The target is the ribosomal silencing factor RsfS from Actinomycetota.

Target sequence: MTASAEALAMARVAALAAEDKLGHDVAVIDVSEQLVITDLFVIASADNERQVNAITDEVEDKMREAGYKPVRREGTREGRWALLDYIDIVIHIQHADERAFYALESLWKDCPTVDVTSDQESE

Starting minibinder sequence: SRKEKYEKELKDMIDEAEDKPPEETAEIGERVVDFVKKNFPNKDLDIKLEKIKKLIELIKKGQEALAALLKTQLNRLKIAINPSLQ

Predicted structure:
Amino acid sequence: MTASAEALAMARVAALAAEDKLGHDVAVIDVSEQLVITDLFVIASADNERQVNAITDEVEDKMREAGYKPVRREGTREGRWALLDYIDIVIHIQHADERAFYALESLWKDCPTVDVTSDQESE
Amino acid sequence: SRKEKYEKELKDMIDEAEDKPPEETAEIGERVVDFVKKNFPNKDLDIKLEKIKKLIELIKKGQEALAALLKTQLNRLKIAINPSLQ
């Protein structure tokens, strides 16, 4: 099945927040056929630990402003990575040096990417 | 009942993983996948269980940050089998 309209709206909020804080390699992946009860996986990378934490904070703030609350927040105090679980979407923000980012691309290679930001820009 | 016994065993294994380091989380995840395939066969879950197995393999190869994602998926698997287990 494809991702729900609410999951897409959540992912747009998260992806735009990550881009506003200069996260790079921001991607939204439709995992609804591959994962249990999760529609979209949102990935962002940053070049240092402070930026990982700043992106995580911005994503949480923008999600809260839109009316969404996470059910799980995990990560390291050092800012190597963070995971925000909103049930319908999962957001993973990581230091670019973490190999998990490259493994995530391999893990989701059979899943379509989704453009949640195109209504304001070209592709 | 036997179903309730298996559901409790599943919940206990998944709860055990919450406080474990990535390598132990992956080992528990393997046991969970095997347990679900044996005791709650469901063709709709097969693709999802295979993806969980791939996630476990990556954690064992050193992708330790993925353990948090694995935990989310184990808990969702628990709920998919019985929504009351939360």
């Amino acid at each position: 099945m494809t991702a729900s309209a609410e999951a897409l709206a959540m992912a747009r909020v998260a992806a735009l927040a990550a881009e506003d804080k200069l996260g790079h390699d921001v991607a939204v992946i439709d995992v609804s056929e591959q994962l249990v009860i999760t529609d979209l996986f949102v990935i962002a990378s940053a070049d240092n630990e402070r930026q990982v934490n700043a992106i995580t904070d911005e994503v949480e703030d923008k999600m809260r402003e839109a009316g969404y609350k996470p059910v799980r927040r995990e990560g390291t105090r050092e800012g190597r990575w963070a995971l925000l679980d909103y049930i319908d979407i999962v957001i993973h923000i990581q230091h670019a040096d973490e190999r998990a980012f490259y493994a995530l691309e391999s893990l989701w290679k059979d899943c379509p990417t989704v453009d949640v930001t195109s209504d304001q820009e070209s592709e | 009942s036997r179903k309730e016994k298996y559901e409790k065993e599943l919940k206990d294994m998944i709860d055990e993983a919450e406080d474990k380091p990535p390598e132990e989380t992956a080992e528990i995840g393997e046991r969970v996948v095997d347990f679900v395939k044996k005791n709650f066969p469901n063709k709709d879950l097969d693709i999802k269980l295979e993806k969980i197995k791939k996630l476990i393999e990556l954690i064992k190869k050193g992708q330790e940050a993925l353990a948090a994602l694995l935990k989310t998926q184990l808990n969702r698997l628990k709920i998919a089998i019985n929504p009351s287990l939360q």

All structures, and all verdicts on whether binding rises, falls or holds, are computed rather than measured.

## Mutant 1

Could Q63F+T72Y+R76S cost the binder some of its grip on the target?

Result: Yes, the predicted grip loosens greatly. In the starting design, loop residue Q63 touches target R99, A100 and A103. On helix 4, T72 rests against target L83 and D85, while R76 forms a salt bridge with that aspartate. The mutant cannot be placed reliably. Losing the bridge may contribute, but no substitution is tested alone. The start remains the incumbent, the best design so far.

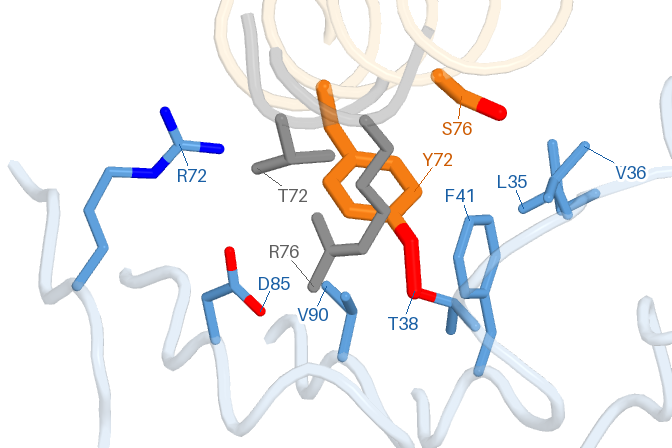
R76S and T72Y near target T38, R72 and D85, with old side chains gray, new ones orange and target residues blue. Each close-up shows one of several predicted models, with close polar atoms joined by dashes; the description keeps to bonds found in a majority of the models.

## Mutant 2

Hypothetically, would A65P make this binder worse at binding or better?

Result: Neither, by prediction. Proline on helix 4 keeps alanine's contact with target W81 and adds target A100, with no clear benefit. The incumbent keeps A65.

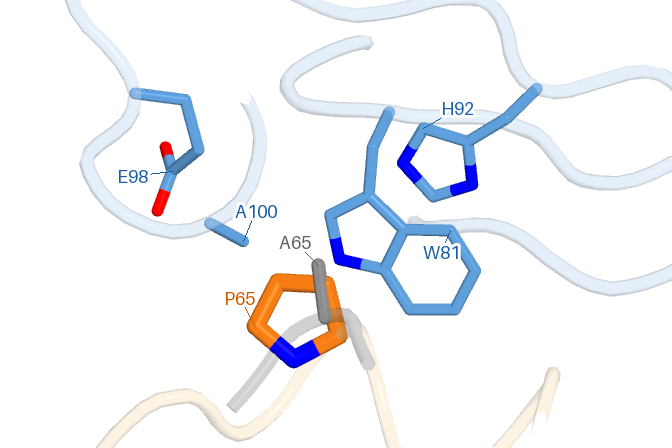
A65P beside target W81 and A100.

## Mutant 3

T72I: good idea or bad idea for binding?

Result: Good idea, predicted affinity rises sharply. Isoleucine on helix 4 retains threonine's contacts with target L83 and D85 and also reaches target R72. A larger, nonpolar side chain probably suits the leucine and the hydrocarbon stretch of the arginine better than a hydroxyl does. T72I is carried forward.

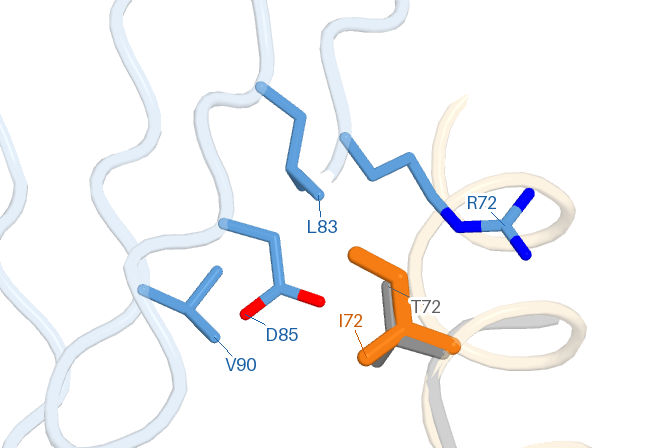
T72I among target R72, L83, D85 and V90.

## Mutant 4

Is R76K+A80V better, worse, or the same as the incumbent for binding?

Result: Better, as computed. On helix 4, lysine preserves the salt bridge to target D85 and the hydrogen bonds to the backbone of target I37 and I87. It trades packing against I87 for a hydrogen bond to target T38. Valine settles against target V36 and I37, which alanine only grazes. Either change could explain the gain, and both are kept.

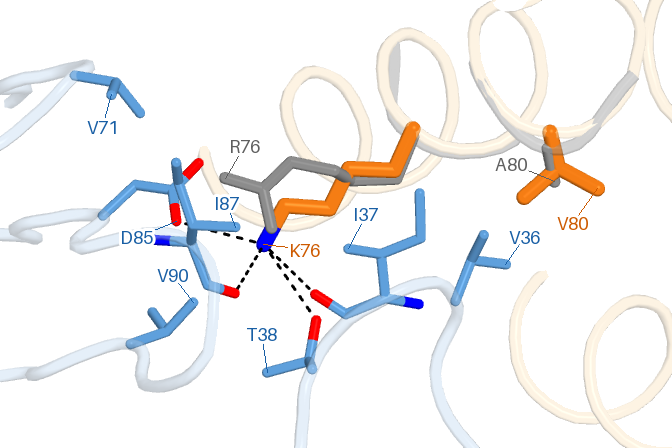
R76K and A80V near target V36, I37, T38 and D85.

## Mutant 5

Could I52Y+L55I+Q73M weaken the binder's grip?

Result: Yes, the modelled grip loosens. On helix 3, position 52 stays marginal and position 55 still meets target L107. On helix 4, methionine cannot reproduce Q73's hydrogen bonds to target T38 and the V36 backbone, making it the likeliest cause. The incumbent stays.

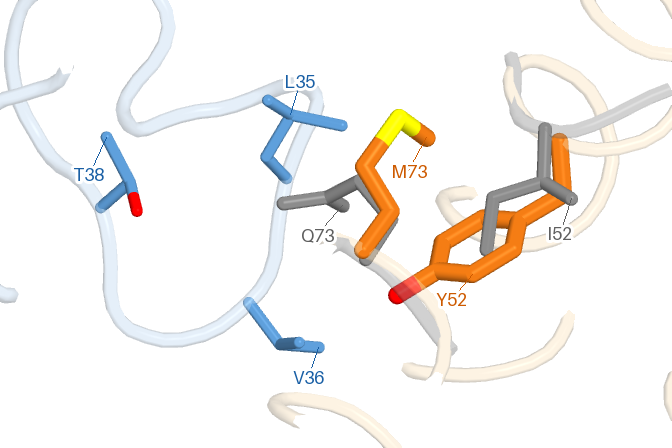
Q73M and I52Y near target L35, V36 and T38.

## Mutant 6

Would L55I+L58Y+Q63F make binding worse or better?

Result: Better, according to the prediction. Helix 3 positions 55 and 58 lie against target L107 before and after, while loop residue 63 gives up its contacts with target R99 and A103. A snugger fit around L107 is possible, but the contacts do not explain the gain. All three substitutions enter the incumbent.

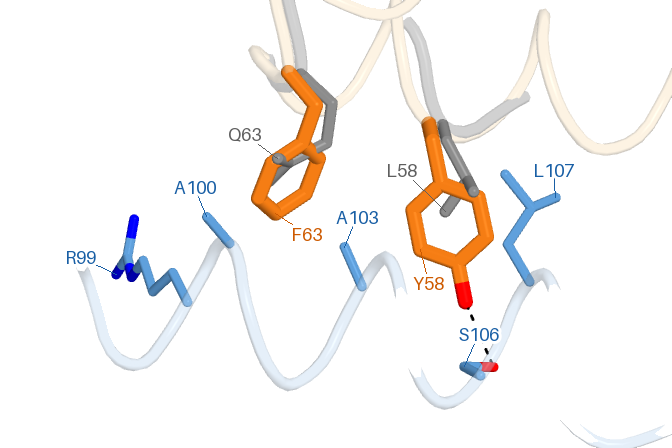
Q63F and L58Y near target R99, A103 and L107.

## Mutant 7

K48N+Y58V+K71G: good idea or bad?

Result: Bad idea; predicted binding drops steeply. In the incumbent, K48 on helix 3 hydrogen-bonds to the backbone of target S32 and L35, Y58 covers target L107, and K71 brushes target R72. No dependable arrangement emerges for the mutant. Valine may cover less surface and glycine may destabilize helix 4, but the cause is unresolved. Nothing is kept.

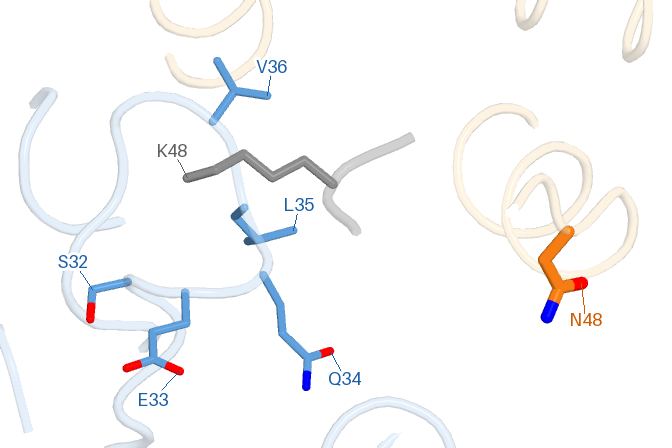
K48N, overlaid on the earlier design's pose, beside target S32 to V36.

## Mutant 8

Does K48L+I55Q+Y58L bind better than the incumbent, worse, or the same?

Result: Far worse, by prediction. All three sit on helix 3. L48 still touches target L35 and V36 but lacks lysine's hydrogen bonds, and binder Q73 loses its bond to the target backbone. Q55 and L58 still meet target L107, though polar glutamine is probably a poor partner for it. The incumbent stands.

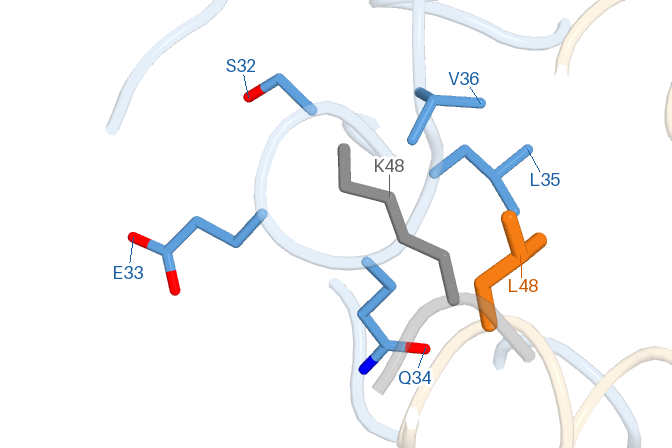
K48L beside target S32 to V36.

## Mutant 9

Could I52L+F63Q+L69A cost the binder some grip?

Result: No, the computed grip stays about as before. Position 52 on helix 3 has little contact to lose, and loop residue Q63 reaches target A103. Alanine on helix 4 gives up L69's packing against target F41 and W108, a loss perhaps offset by a new salt bridge from binder K51 to target D110. The mutant is not adopted.

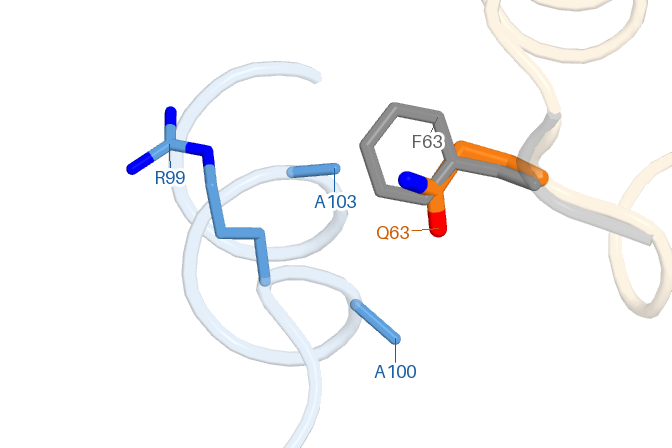
F63Q near target R99, A100 and A103.

## Mutant 10

Hypothetically, would K48I+K51L+K76I worsen binding or improve it?

Result: Predicted binding is much worse. The incumbent's K48 and K51 on helix 3 and K76 on helix 4 all hydrogen-bond to the target backbone, and K76 also pairs with target D85. Hydrocarbon side chains can do neither, which may be why no convincing complex emerges. The lysines stay.

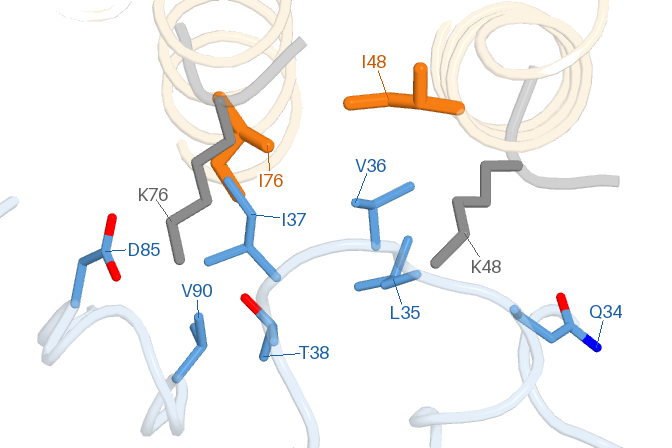
K76I and K48I near target L35, V36, T38 and D85.

## Mutant 11

N42D+F63Q: good idea or bad idea for binding?

Result: Neither, really. Predicted binding holds steady. Binder loop residue 42 has no lasting contact with the target in either form. Q63, also in a loop, gains a contact with target A103 that seems to matter little. The incumbent is unchanged.

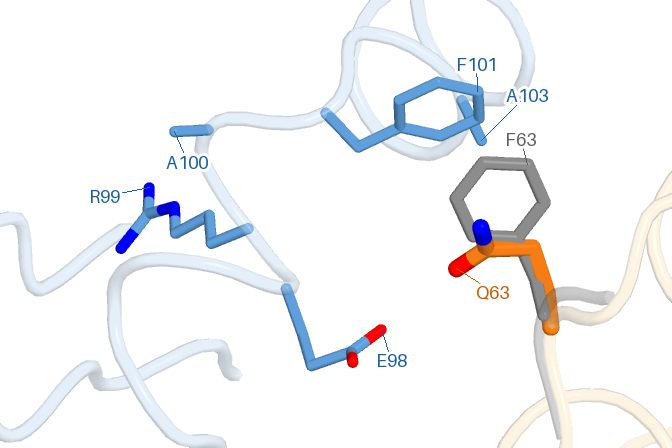
F63Q near target R99, A100 and A103.

## Mutant 12

Is A65P better, worse, or the same as the present incumbent for binding?

Result: Worse, as modelled. Both residues rest on target W81, so the contacts offer no clear explanation. Proline restricts the backbone and lacks an amide hydrogen, but it is neutral in the starting design, so any cost to helix 4 apparently depends on the surrounding sequence. A65 stays.

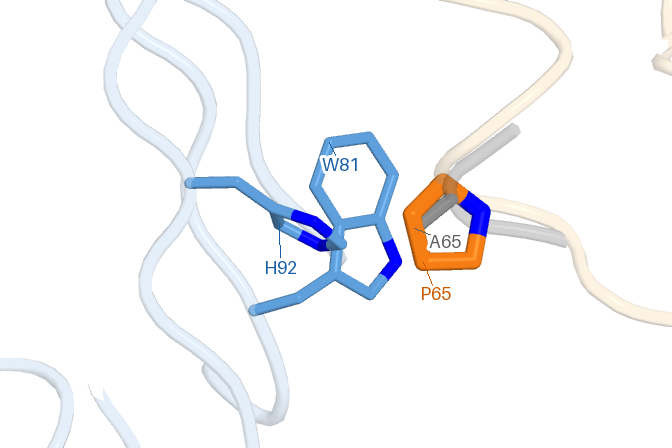
A65P beside target W81 and H92.

## Mutant 13

Could A65R+K76H+V80W loosen the binder's hold?

Result: Yes, the predicted hold weakens greatly. All three lie on helix 4. R65 gains a salt bridge to target E98 but approaches the like charge of target R80. H76 hydrogen-bonds to target T38 and D85, yet lacks lysine's salt bridge and backbone bonds. W80 meets target V36 and I37, as valine does. Poorer charge pairing is a plausible cause, and none is kept.

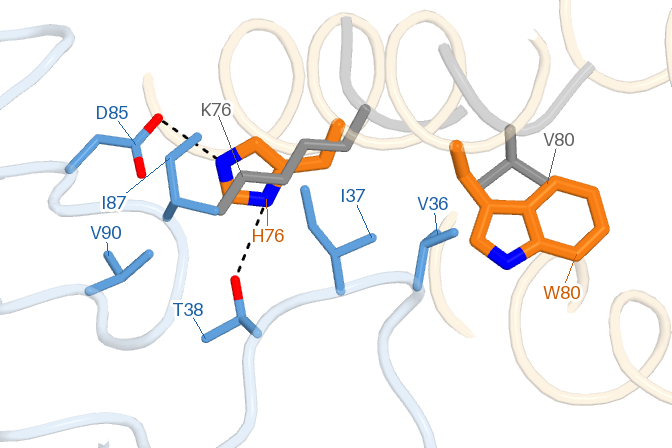
K76H and V80W near target V36, I37, T38 and D85.

## Mutant 14

Would K48N alone make binding worse or better?

Result: Neither better nor worse, by prediction. Asparagine on helix 3 exchanges lysine's hydrogen bonds to the backbone of target S32 and L35 for one to that of target Q34. This suggests that the charge is dispensable, and that K48N alone does not account for mutant 7. The incumbent retains K48.

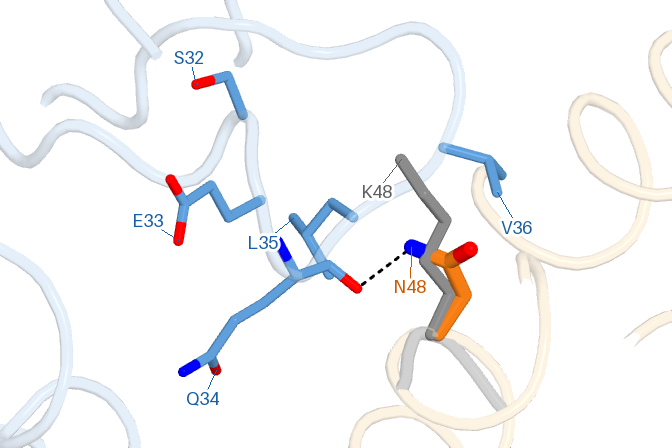
K48N beside target S32 to V36.

## Mutant 15

F63K+A65P+L77I: good idea or bad?

Result: Bad idea; computed binding drops. Loop position 63 still has no stable target partner, while on helix 4 position 65 stays on target W81 and position 77 skims target V36. Elsewhere, binder K48 loses its bond to target S32, and binder L69 leaves target F41. Proline may contribute, since it is unfavorable alone in this incumbent. The mutant is set aside.

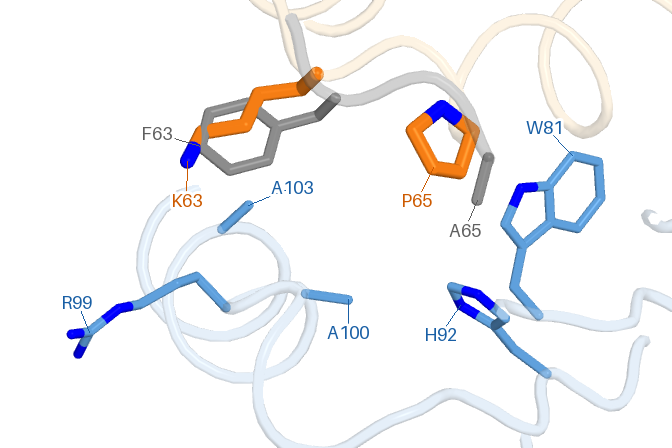
F63K and A65P near target W81, H92 and A103.

## Mutant 16

Is binding with K48Q+I72V+I79L better, worse, or the same?

Result: Far worse than the incumbent's, as predicted. Q48 on helix 3 still hydrogen-bonds to the target backbone, now at V36, where binder Q73 loses its own bond. On helix 4, the shorter V72 touches target L83 instead of R72, and L79 largely withdraws from target I37. These losses may add up. The incumbent stays.

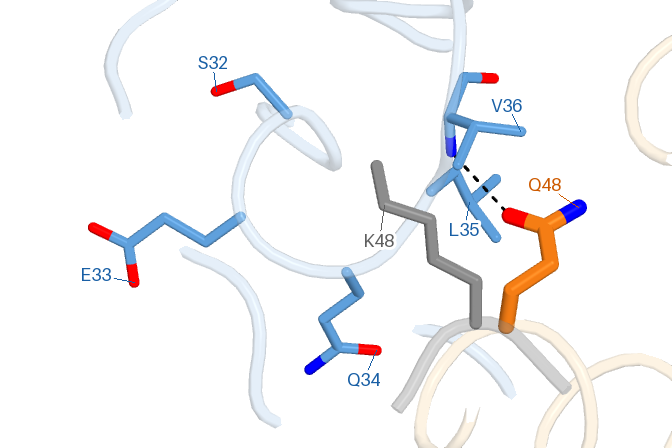
K48Q beside target S32 to V36.

## Mutant 17

Could E23K+F63Q cost the binder some of its grip?

Result: Yes, the expected grip loosens. Neither position 23 on helix 2 nor loop position 63 contacts the target consistently, before or after, although binder K48 loses its bond to target S32. Since F63Q also appears in neutral mutants, an indirect effect of the charge reversal is plausible but unproven. Neither is kept.

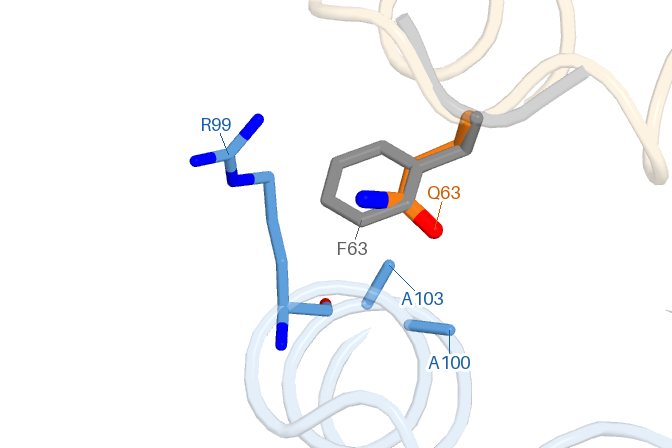
F63Q near target R99, A100 and A103.

## Mutant 18

Hypothetically, would K48F+K71L+I72F make binding worse or better?

Result: Much worse, by prediction. The mutant has no trustworthy placement, so the reasons are inferred. F48 on helix 3 cannot supply lysine's hydrogen bonds. On helix 4, K71 has only a glancing contact to lose, but F72 may be too bulky for isoleucine's place against target R72 and D85. The incumbent stands.

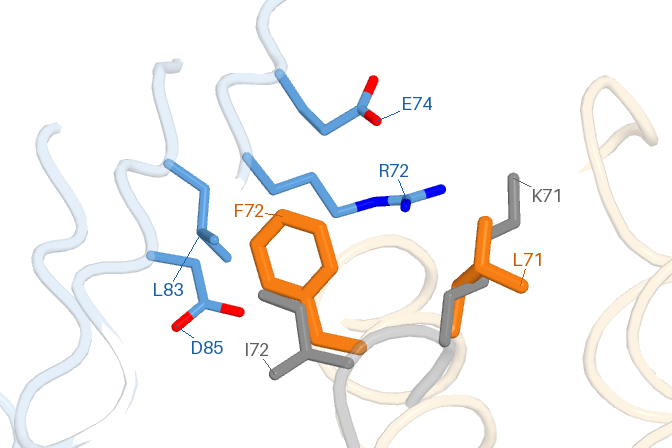
I72F and K71L near target R72, E74, L83 and D85.

## Mutant 19

Q73K+K76E+L77P: good idea or bad idea for binding?

Result: Bad idea; predicted binding falls sharply. How the mutant would sit on the target is uncertain. It replaces Q73 and K76, which both hydrogen-bond to target T38 and the nearby backbone. Glutamate would probably repel target D85, and proline at the peripheral position 77 could distort helix 4. None is carried forward.

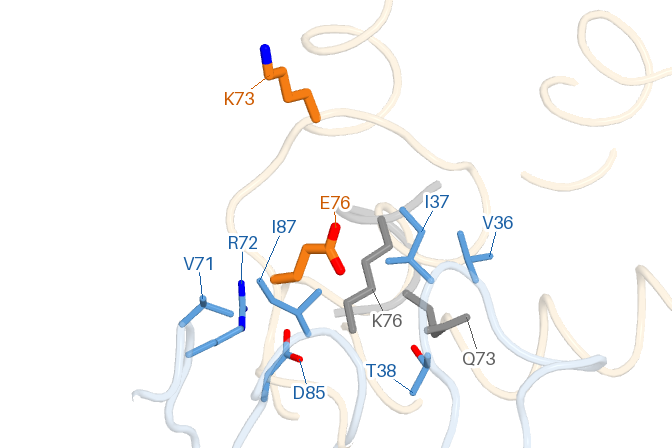
K76E and Q73K, overlaid on the earlier design's pose, near target V36, T38 and D85.

## The resulting design

The best design overall is mutant 6, which carries L55I+L58Y+Q63F+T72I+R76K+A80V and is predicted to bind far better than the start.

Final sequence: SRKEKYEKELKDMIDEAEDKPPEETAEIGERVVDFVKKNFPNKDLDIKLEKIKKIIEYIKKGFEALAALLKIQLNKLKIVINPSLQ

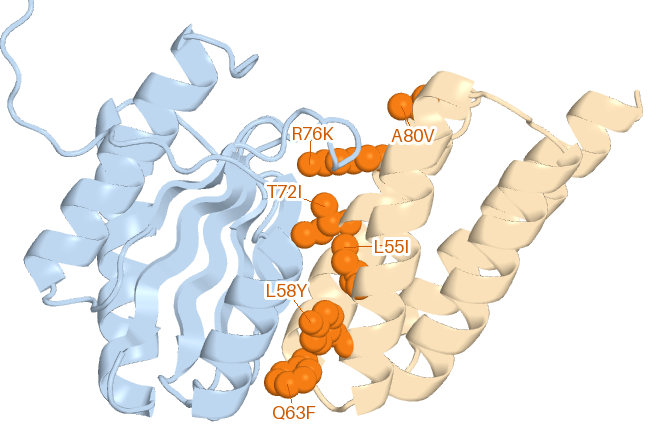
The whole final complex, with the target pale blue, the binder pale orange and side chains that differ from the start as orange spheres.

## What does this target want from a binder?

The predictions favor hydrophobic packing from helices 3 and 4, combined with hydrogen bonds to the target loop from S32 to T38. The clearest preference is isoleucine at binder position 72, the only gain traced to a single substitution. Mutants with valine or an aromatic residue there fare far worse, though always alongside other changes.

On helix 4, the favored design has a long, positive side chain at 76 facing target D85, a hydrogen-bonding glutamine at 73, and branched nonpolar I79 and V80 against target I37. On helix 3, I55 and Y58 cover target L107, and K51 bonds to its backbone. Binder position 48 accepts lysine or asparagine, both hydrogen-bond donors, while loop position 63 shows no clear preference.

The predictions discourage replacing the binder's polar residues at 48, 51, 73 and 76 with hydrophobic ones, removing the positive charge at 76, and putting proline or glycine into helix 4. Apart from A65P in the improved design, these cautions rest on combined substitutions, so the share of each is uncertain.